# Fitting a Nanobody to a Pentatricopeptide Repeat Protein

The target is a pentatricopeptide repeat-containing protein from rosids, and the binder is a nanobody, with each chain numbered sequentially as shown.

Target sequence: MVCRLSTRLLNICIASLCRAHRLDKAETVIADSIRLGILPDAVTCNNLIDAYCQLVGVDAAYHVLDRMREAGISPDVVSYNSLMAGAAMERLLPLLQGLFEEMCQKDIHPDVWSFNTLMLVSSNQGNRMTPIRSFGIL

Starting nanobody sequence: DVQLQASGGGSVQAGGSLRLSCVASQNIFSLYSMGWYRQVPGSQRERVALIHKDRIFYAGSVEGRFTISRDNAKNSIYLQMNNLKPEDSAVYYCRALRYGVYWGQGTQVTVSS

Predicted complex (target, then binder):
């Protein structure tokens, strides 16, 4: 309970720093929090993923996903939807499709935003009927 | 703390070829990603090619004509640009990702009709 309250305050701070475009400070605050025994969670990392997609690029944001896994923090549908949106924004269609497949392989269930992102990119490229391929889900 | 030096730009006629080079101050395997970007005056930088976790991605406008590669012995990445078109004229930048984003200086590519 106490750890969750401290992590909640961390997440509020990180969200604020991300909105202020202060990624360097956000990373410092996370590192300091870990040294104090305040553990980041999926919400912490998802704020970073979204901010890196907007400010740096989807390759940097995917690096945050790798860091989540290395820290034992499980990615969720929000993590993948943020990366998919970033890949779509940068028109990296093979990466977008690979992220969708990875999400399914990890048993993270796609939601309506996941499918809408994939369909929107396909439509913008003039191929609105491109099949969505997954391992037995579609 | 990552220094990048780009070279190989120049002028060429349409249909010609150029090879850009980017030398990193560190072992390129320690970099999370490396890539080439280009910018014309008045526009945003556009990703041309990217190496990310040993996967390679190209912008649609250059796919099949440009090839990104790396040479670990020289701590370098390259962009082989074939069948150049006037719309490929831009300042080309290499970029690396490690703990942060690092840019090389630009090298001008000019393709005349």
């Amino acid at each position: 309970m106490v750890c969750r309250l401290s992590t909640r305050l961390l997440n509020i701070c990180i969200a604020s720093l991300c909105r202020a475009h202060r990624l360097d400070k956000a990373e410092t605050v996370i590192a300091d929090s870990i040294r104090l025994g305040i553990l980041p969670d999926a919400v912490t990392c998802n704020n970073l993923i979204d901010a890196y997609c907007q400010l740096v690029g989807v390759d940097a944001a995917y690096h945050v996903l790798d860091r989540m896994r290395e820290a034992g923090i499980s990615p969720d549908v929000v993590s993948y939807n943020s990366l998919m949106a970033g890949a779509a924004m940068e028109r990296l269609l093979p990466l977008l499709q690979g992220l969708f497949e990875e999400m399914c392989q990890k048993d993270i269930h796609p939601d309506v935003w996941s499918f809408n992102t994939l369909m929107l990119v396909s439509s913008n490229q003039g191929n609105r009927m491109t099949p969505i391929r997954s391992f037995g889900i579609l | 703390d990552v220094q990048l030096q780009a070279s190989g730009g120049g002028s060429v006629q349409a249909g010609g070829s150029l090879r850009l080079s980017c030398v990193a101050s560190q072992n390129i395997f320690s970099l999370y990603s490396m890539g080439w970007y280009r910018q014309v005056p008045g526009s945003q930088r556009e990703r041309v090619a990217l190496i990310h976790k040993d996967r390679i991605f190209y912008a649609g406008s250059v796919e099949g004509r440009f090839t990104i590669s790396r040479d670990n012995a020289k701590n370098s990445i390259y962009l082989q640009m074939n069948n150049l078109k006037p719309e490929d004229s831009a300042v080309y930048y290499c970029r690396a990702l490690r703990y942060g984003v690092y840019w090389g200086q630009g090298t001008q590519v000019t393709v005349s009709s």

The structures and the verdicts on binding are both computed, the verdicts resting on how well each predicted interface scores, and nothing here has been measured.

## Candidate 1: Y32L, F57A and V101I

This candidate edits one residue in each CDR of the nanobody: Y32L in CDR1, F57A in CDR2 and V101I in CDR3. All told, the triple variant is predicted to bind the target more weakly, so the working design stays as it was. In that design, Tyr32 lies against target residues Tyr62 and His63 and hydrogen-bonds to Asp66. Phe57 covers the target's Leu92, Pro94 and Leu95, while Val101 only grazes Val56. The model finds no reliable placement for the replacements. Two aromatic rings are lost at once, which may cost contact surface, but the edits cannot be judged separately.

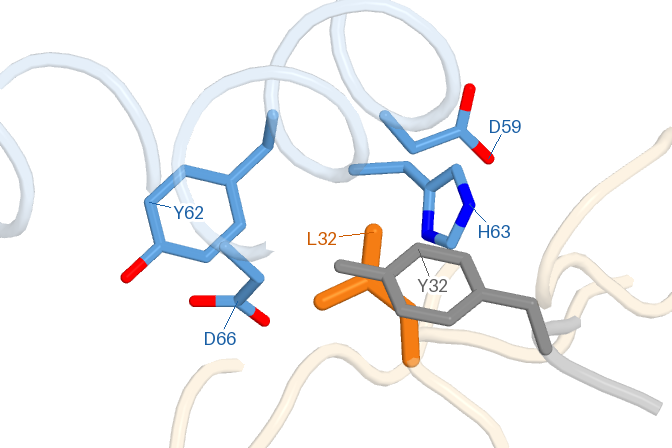
Y32L in close-up, with the old side chain in gray, the new one in orange and target residues Asp59, Tyr62, His63 and Asp66 in blue. The close-ups each come from a single predicted structure, whose polar contacts are dashed; the text follows the consensus of the predictions, so the two can differ.

## Candidate 2: K53S

A single edit in CDR2, K53S, swaps a long, positively charged side chain for a short, neutral one. The effect of K53S on binding, judged against the working design, is a predicted reduction, and Lys53 is kept. Lys53 rests on the target's Tyr62 and forms a salt bridge with Asp66. For Ser53 the predicted pose is too uncertain to read contacts from. Serine carries no charge to pair with Asp66, which probably explains much of the loss.

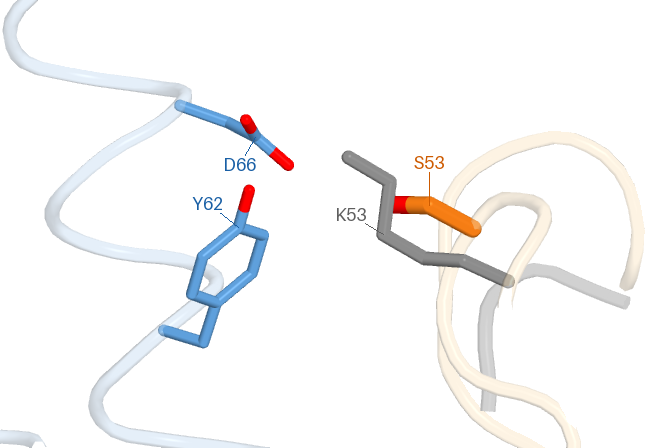
K53S in close-up, with target residues Tyr62 and Asp66.

## Candidate 3: Y32Q and R55F

Here Y32Q puts a polar, non-aromatic side chain in CDR1, and R55F puts an aromatic ring in place of a charge in CDR2. Grafting the pair onto the working design is expected to loosen its grip on the target, so neither edit is carried forward. Tyr32 has the larger role beforehand, against Tyr62, His63 and Asp66 of the target, whereas Arg55 makes only slight contact with Pro94. Neither new side chain can be placed with confidence. Glutamine can still hydrogen-bond but has no ring to lay against Tyr62 and His63, a plausible reason for the drop, though R55F may share in it.

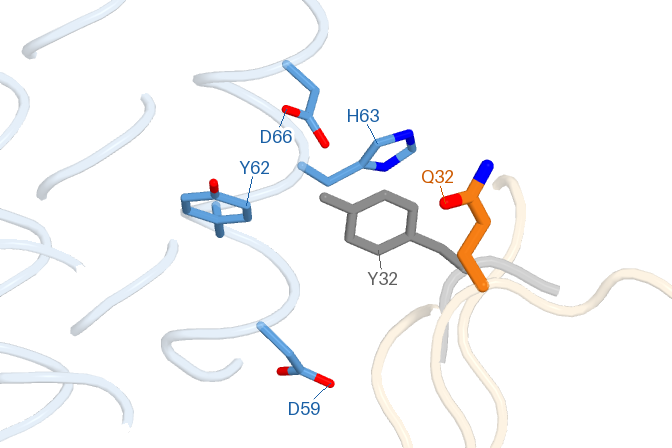
Y32Q laid onto the earlier design's pose, with target residues Asp59, Tyr62, His63 and Asp66.

## Candidate 4: Y32W, H52Y and R95Y

Three aromatic residues arrive together: Y32W in CDR1, H52Y in CDR2 and R95Y in CDR3. For this variant, computed affinity for the target falls relative to the working design, which remains in place. Before the edits, His52 sits on the target's Asp59 and Tyr62, Arg95 forms a salt bridge with Asp59, and Tyr32 holds its place by Tyr62, His63 and Asp66. The model does not settle on a dependable arrangement afterward. R95Y removes a positive charge that faces Asp59, and this may matter most, but the test does not separate it from the other two.

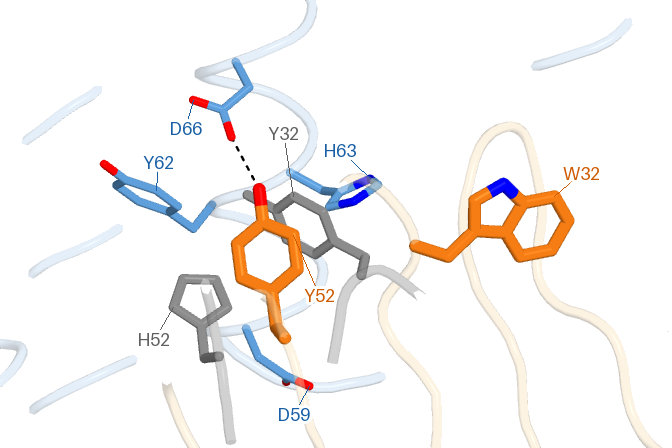
Y32W and H52Y in close-up, with target residues Asp59, Tyr62, His63 and Asp66.

## Candidate 5: Y32R and F57W

Y32R brings a positive charge to CDR1, and F57W enlarges the aromatic residue in CDR2. The interaction between the target and this variant is predicted to suffer, and the working design is unchanged. Tyr32 has been meeting Tyr62, His63 and Asp66 on the target, and Phe57 has been meeting Leu92, Pro94 and Leu95. No trustworthy pose shows what Arg32 or Trp57 does instead. An arginine near Asp66 looks attractive on charge alone, so the result hints that charge does not make up for the lost ring, unless the bulkier Trp57 is to blame.

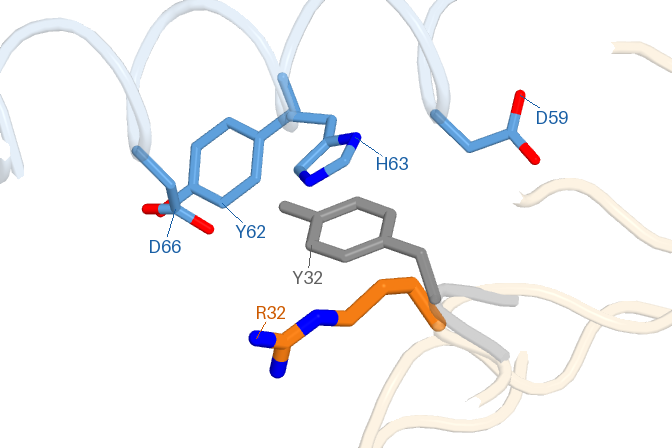
Y32R laid onto the earlier design's pose, with target residues Asp59, Tyr62, His63 and Asp66.

## Candidate 6: L97E

L97E, in CDR3, replaces a hydrophobic side chain with a negatively charged one. The effect of L97E on binding is predicted to be detrimental, and Leu97 stays. Leu97 lies against Asp59 and Ala60 of the target. The contacts of Glu97 cannot be read, because its modelled position is unreliable. A charged group is likely a poor partner for the small, nonpolar Ala60, and here it would also sit near the like charge of Asp59.

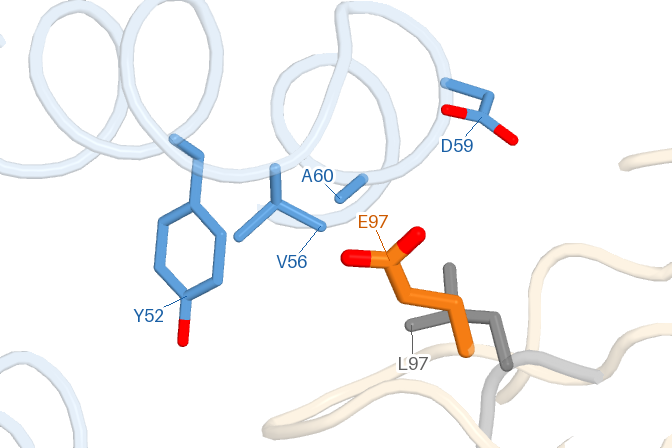
L97E in close-up, with target residues Tyr52, Val56, Asp59 and Ala60.

## Candidate 7: S33Y, R98Q and V101W

S33Y enlarges a small CDR1 residue, while R98Q and V101W alter CDR3. All told, this variant is predicted to bind the target more weakly, and none of its edits is kept. Ser33 hydrogen-bonds to the target's Asp59; Arg98 and Val101 make only marginal contact, with His63 and Val56 respectively. The new side chains have no well-defined positions in the model. Two of the edits add considerable bulk, which may crowd the interface, but the cause cannot be pinned to either.

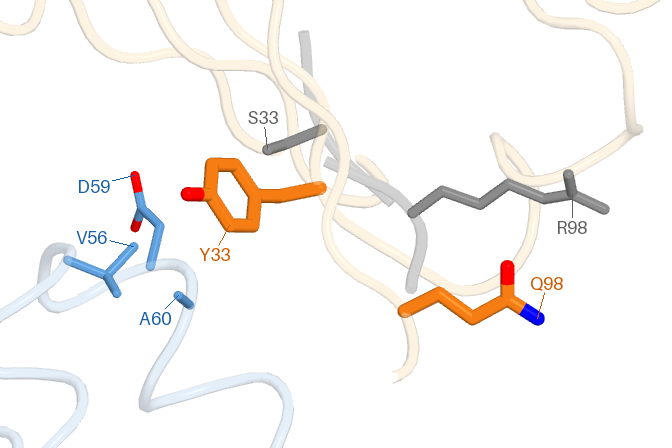
S33Y and R98Q in close-up, with target residues Val56, Asp59 and Ala60.

## Candidate 8: Y32T and L97K

Y32T shrinks the CDR1 aromatic to a small polar residue, and L97K places a positive charge in CDR3. The effect of the pair on binding, judged against the working design, is a predicted reduction, so Tyr32 and Leu97 remain. Tyr32 contacts the target's Tyr62, His63 and Asp66, and Leu97 contacts Asp59 and Ala60. The replacements are not confidently positioned. Both edits give up hydrophobic surface, a likely handicap, and a lysine within reach of Asp59 does not appear to compensate.

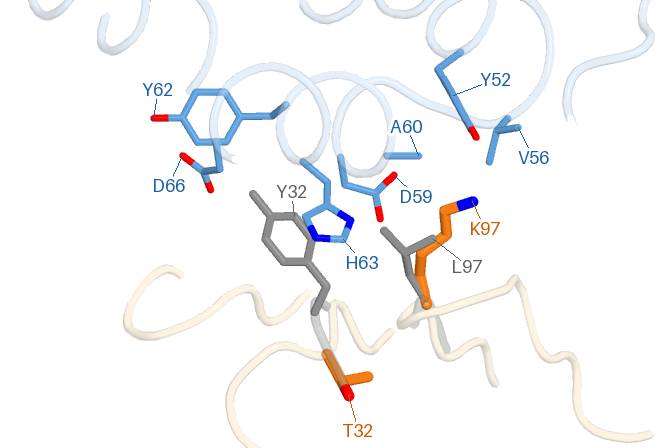
Y32T and L97K laid onto the earlier design's pose, with target residues Tyr52, Val56, Asp59, Ala60, Tyr62, His63 and Asp66.

## Candidate 9: F57L

F57L, tried alone in CDR2, keeps a hydrophobic side chain but removes its ring. Grafting F57L onto the working design is expected to loosen its grip on the target, so Phe57 is retained. Phe57 covers a nonpolar patch on the target made by Leu92, Pro94 and Leu95. Where Leu57 would lie is left unresolved. Since leucine is also greasy, the broad aromatic face of phenylalanine is probably what this patch misses.

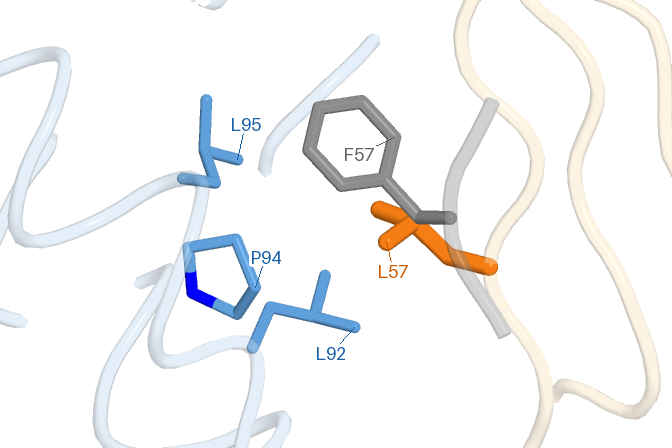
F57L in close-up, with target residues Leu92, Pro94 and Leu95.

## Candidate 10: Y32N, S33A and L50R

Y32N and S33A change neighboring residues in CDR1, and L50R adds a positive charge in CDR2. For this variant, predicted affinity for the target falls relative to the working design, which carries on unaltered. Tyr32 engages Tyr62, His63 and Asp66 of the target, Ser33 hydrogen-bonds to Asp59, and Leu50 touches Asp59 only lightly. The model offers no firm contacts for the new residues. The edits remove both an aromatic ring and the serine hydroxyl, and either loss could contribute.

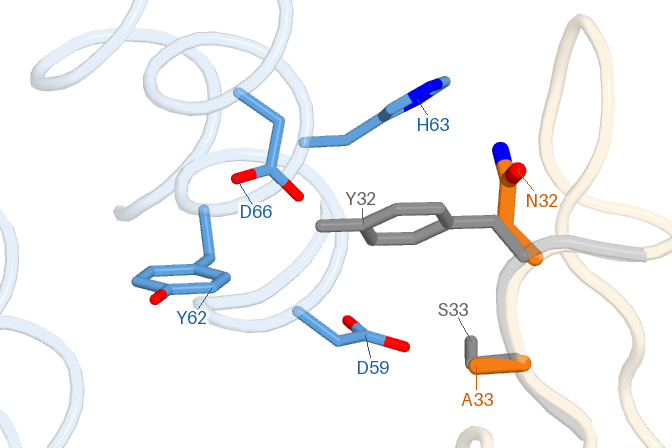
Y32N and S33A laid onto the earlier design's pose, with target residues Asp59, Tyr62, His63 and Asp66.

## Candidate 11: Y32L, R95T and L97V

Y32L returns in CDR1, now with R95T and L97V in CDR3. The interaction between the target and this variant is predicted to suffer, and all three original residues stay. Arg95 supplies a salt bridge to the target's Asp59, Leu97 lies on Asp59 and Ala60, and Tyr32 contacts Tyr62, His63 and Asp66. What replaces these contacts is unclear from the model. Losing the charge of Arg95 opposite Asp59 is a reasonable suspect; L97V is the mildest change chemically, but its own effect is hidden.

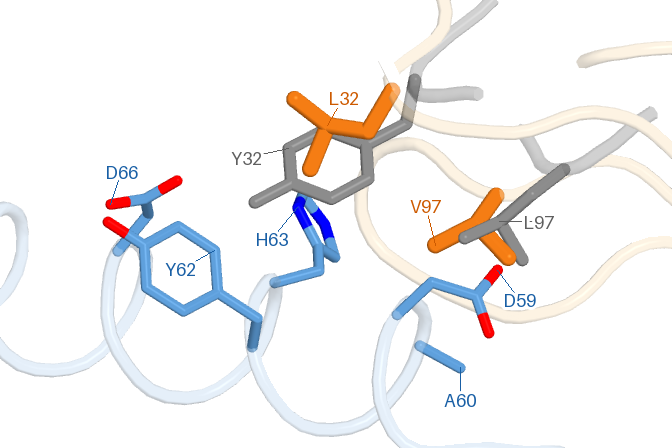
Y32L and L97V in close-up, with target residues Asp59, Ala60, Tyr62, His63 and Asp66.

## Candidate 12: Y32E, L50E and V101A

Y32E and L50E introduce negative charges in CDR1 and CDR2, and V101A trims a CDR3 side chain. The effect of the three on binding is predicted to be detrimental, and the working design stands. Tyr32 sits beside the target's Asp66 as well as Tyr62 and His63, Leu50 brushes Asp59, and Val101 brushes Val56. The altered residues cannot be located with any certainty. Placing glutamates near Asp66 and Asp59 probably sets like charges against each other.

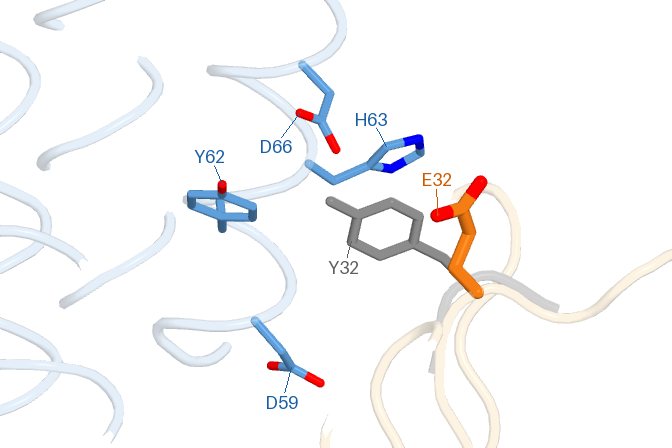
Y32E laid onto the earlier design's pose, with target residues Asp59, Tyr62, His63 and Asp66.

## Candidate 13: L97I

L97I, in CDR3, exchanges one hydrophobic side chain for another of the same size but different branching. All told, the L97I variant is predicted to bind the target more strongly, and Ile97 enters the working design. Leu97 rested on both Asp59 and Ala60 of the target; Ile97 rests on Ala60 alone. The contacts therefore do not explain the gain, beyond showing that a nonpolar side chain still meets Ala60.

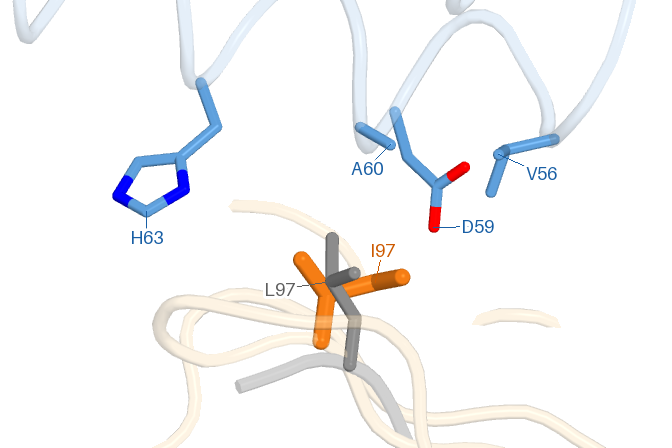
L97I in close-up, with target residues Val56, Asp59, Ala60 and His63.

## Candidate 14: Y32L

Y32L is now tested by itself, in the design that carries Ile97. The effect of Y32L on binding, judged against the working design, is a predicted reduction, so Tyr32 stays. This time the new contacts can be read. Leu32 still lies on the target's Tyr62 and His63 but loses both the packing and the hydrogen bond at Asp66. The pose also shifts, and the binder's Arg55 gains a salt bridge with Glu101. That new pairing apparently does not offset what goes with the tyrosine.

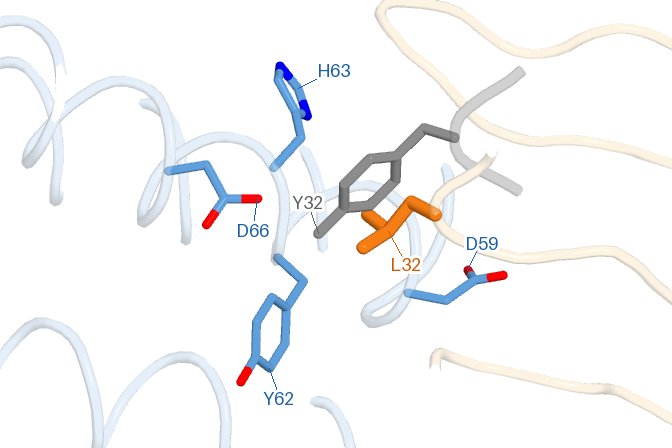
Y32L in close-up, with target residues Asp59, Tyr62, His63 and Asp66.

## Candidate 15: F29D, H52F and K53R

F29D changes a CDR1 residue with no steady target contact, while H52F and K53R change neighbors in CDR2. Grafting the three onto the working design is predicted to improve its grip on the target, and all are carried forward. His52 touched Asp59 and Tyr62; Phe52 keeps both and adds Leu95. Lys53 packed on Tyr62 and paired with Asp66; Arg53 still packs on Tyr62, also hydrogen-bonds to it, and pairs with Glu102 instead. The added nonpolar contact at Leu95 may help, though the edits' shares cannot be separated.

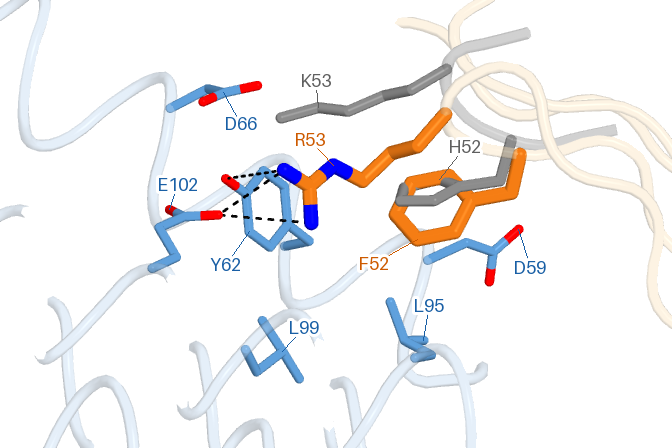
H52F and K53R in close-up, with target residues Asp59, Tyr62, Asp66, Leu95, Leu99 and Glu102.

## Candidate 16: Y32F and I97A

Y32F removes only the hydroxyl from the CDR1 tyrosine, and I97A cuts the CDR3 side chain down to a methyl group. For this variant, predicted affinity for the target rises relative to the working design, and both edits are adopted. Tyr32 had packed on Tyr62, His63 and Asp66 and hydrogen-bonded to Asp66; Phe32 packs on Tyr52, Ala60 and His63. Ala97 makes only faint contact with Val56 and Ala60. The pose shifts, bringing Leu50 onto Leu92 and moving Arg53 from Tyr62 and Glu102 to a salt bridge with Asp66. The smaller Ala97 may make room for this shift, but the pair was not tested apart.

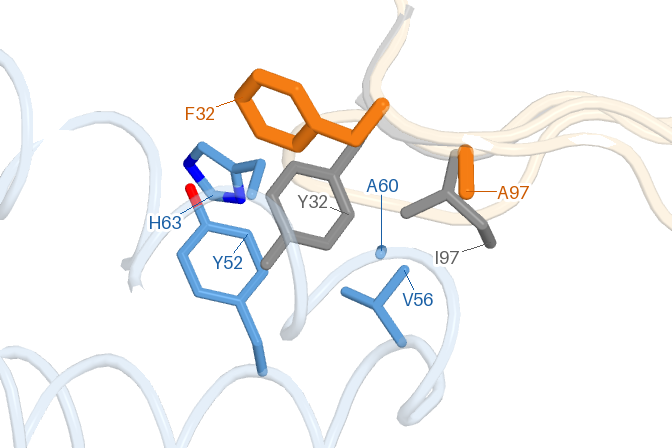
Y32F and I97A, with the old binder laid onto the new pose and target residues Tyr52, Val56, Ala60 and His63.

## The final design

The last working design is the overall best, with a confident predicted interface and a large predicted improvement over the start. It differs from the starting nanobody by F29D, Y32F, H52F, K53R and L97A.

Final nanobody sequence: DVQLQASGGGSVQAGGSLRLSCVASQNIDSLFSMGWYRQVPGSQRERVALIFRDRIFYAGSVEGRFTISRDNAKNSIYLQMNNLKPEDSAVYYCRAARYGVYWGQGTQVTVSS

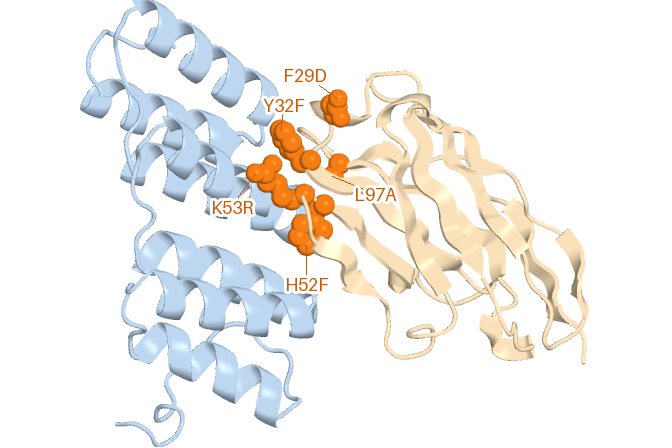
The whole final complex, with the target in pale blue, the binder in pale orange and the side chains that differ from the start as orange spheres.

## What this target wants from a binder

The predictions favor a binder that matches two features of this surface: its acidic residues and its nonpolar patches. Positive charge suits the first. In the final model, Arg47 pairs with Glu90, Arg53 with Asp66, Arg55 with Glu102 and Arg95 with Asp59. Losing the charge at position 53 was unfavorable on its own; replacements at 55 and 95 also fared worse, but always alongside other edits. Arg47 was never varied.

Aromatic side chains suit the second. Phe57 lies on Leu92 and Pro94, and even leucine was a poor substitute. Phe52 reaches Tyr62 and Leu95, though its benefit came in company. At position 32, phenylalanine belongs to the best design, leucine alone was unfavorable, and polar or charged residues fared worse in combinations. Tryptophan did too, so an aromatic ring may not be enough if it is too large. Tyr99, never varied, packs on Leu23, Asp24, Glu27 and Tyr52.

Position 97, near Ala60, appears to want a compact, uncharged side chain: isoleucine helped alone, alanine helped together with Y32F, and glutamate alone hurt. Ser33, which hydrogen-bonds to Asp59, is best left small and polar on present evidence, although its replacements were never isolated. The main things to avoid are negative charge facing the acidic residues, and the loss of aromatic surface at positions 32 and 57.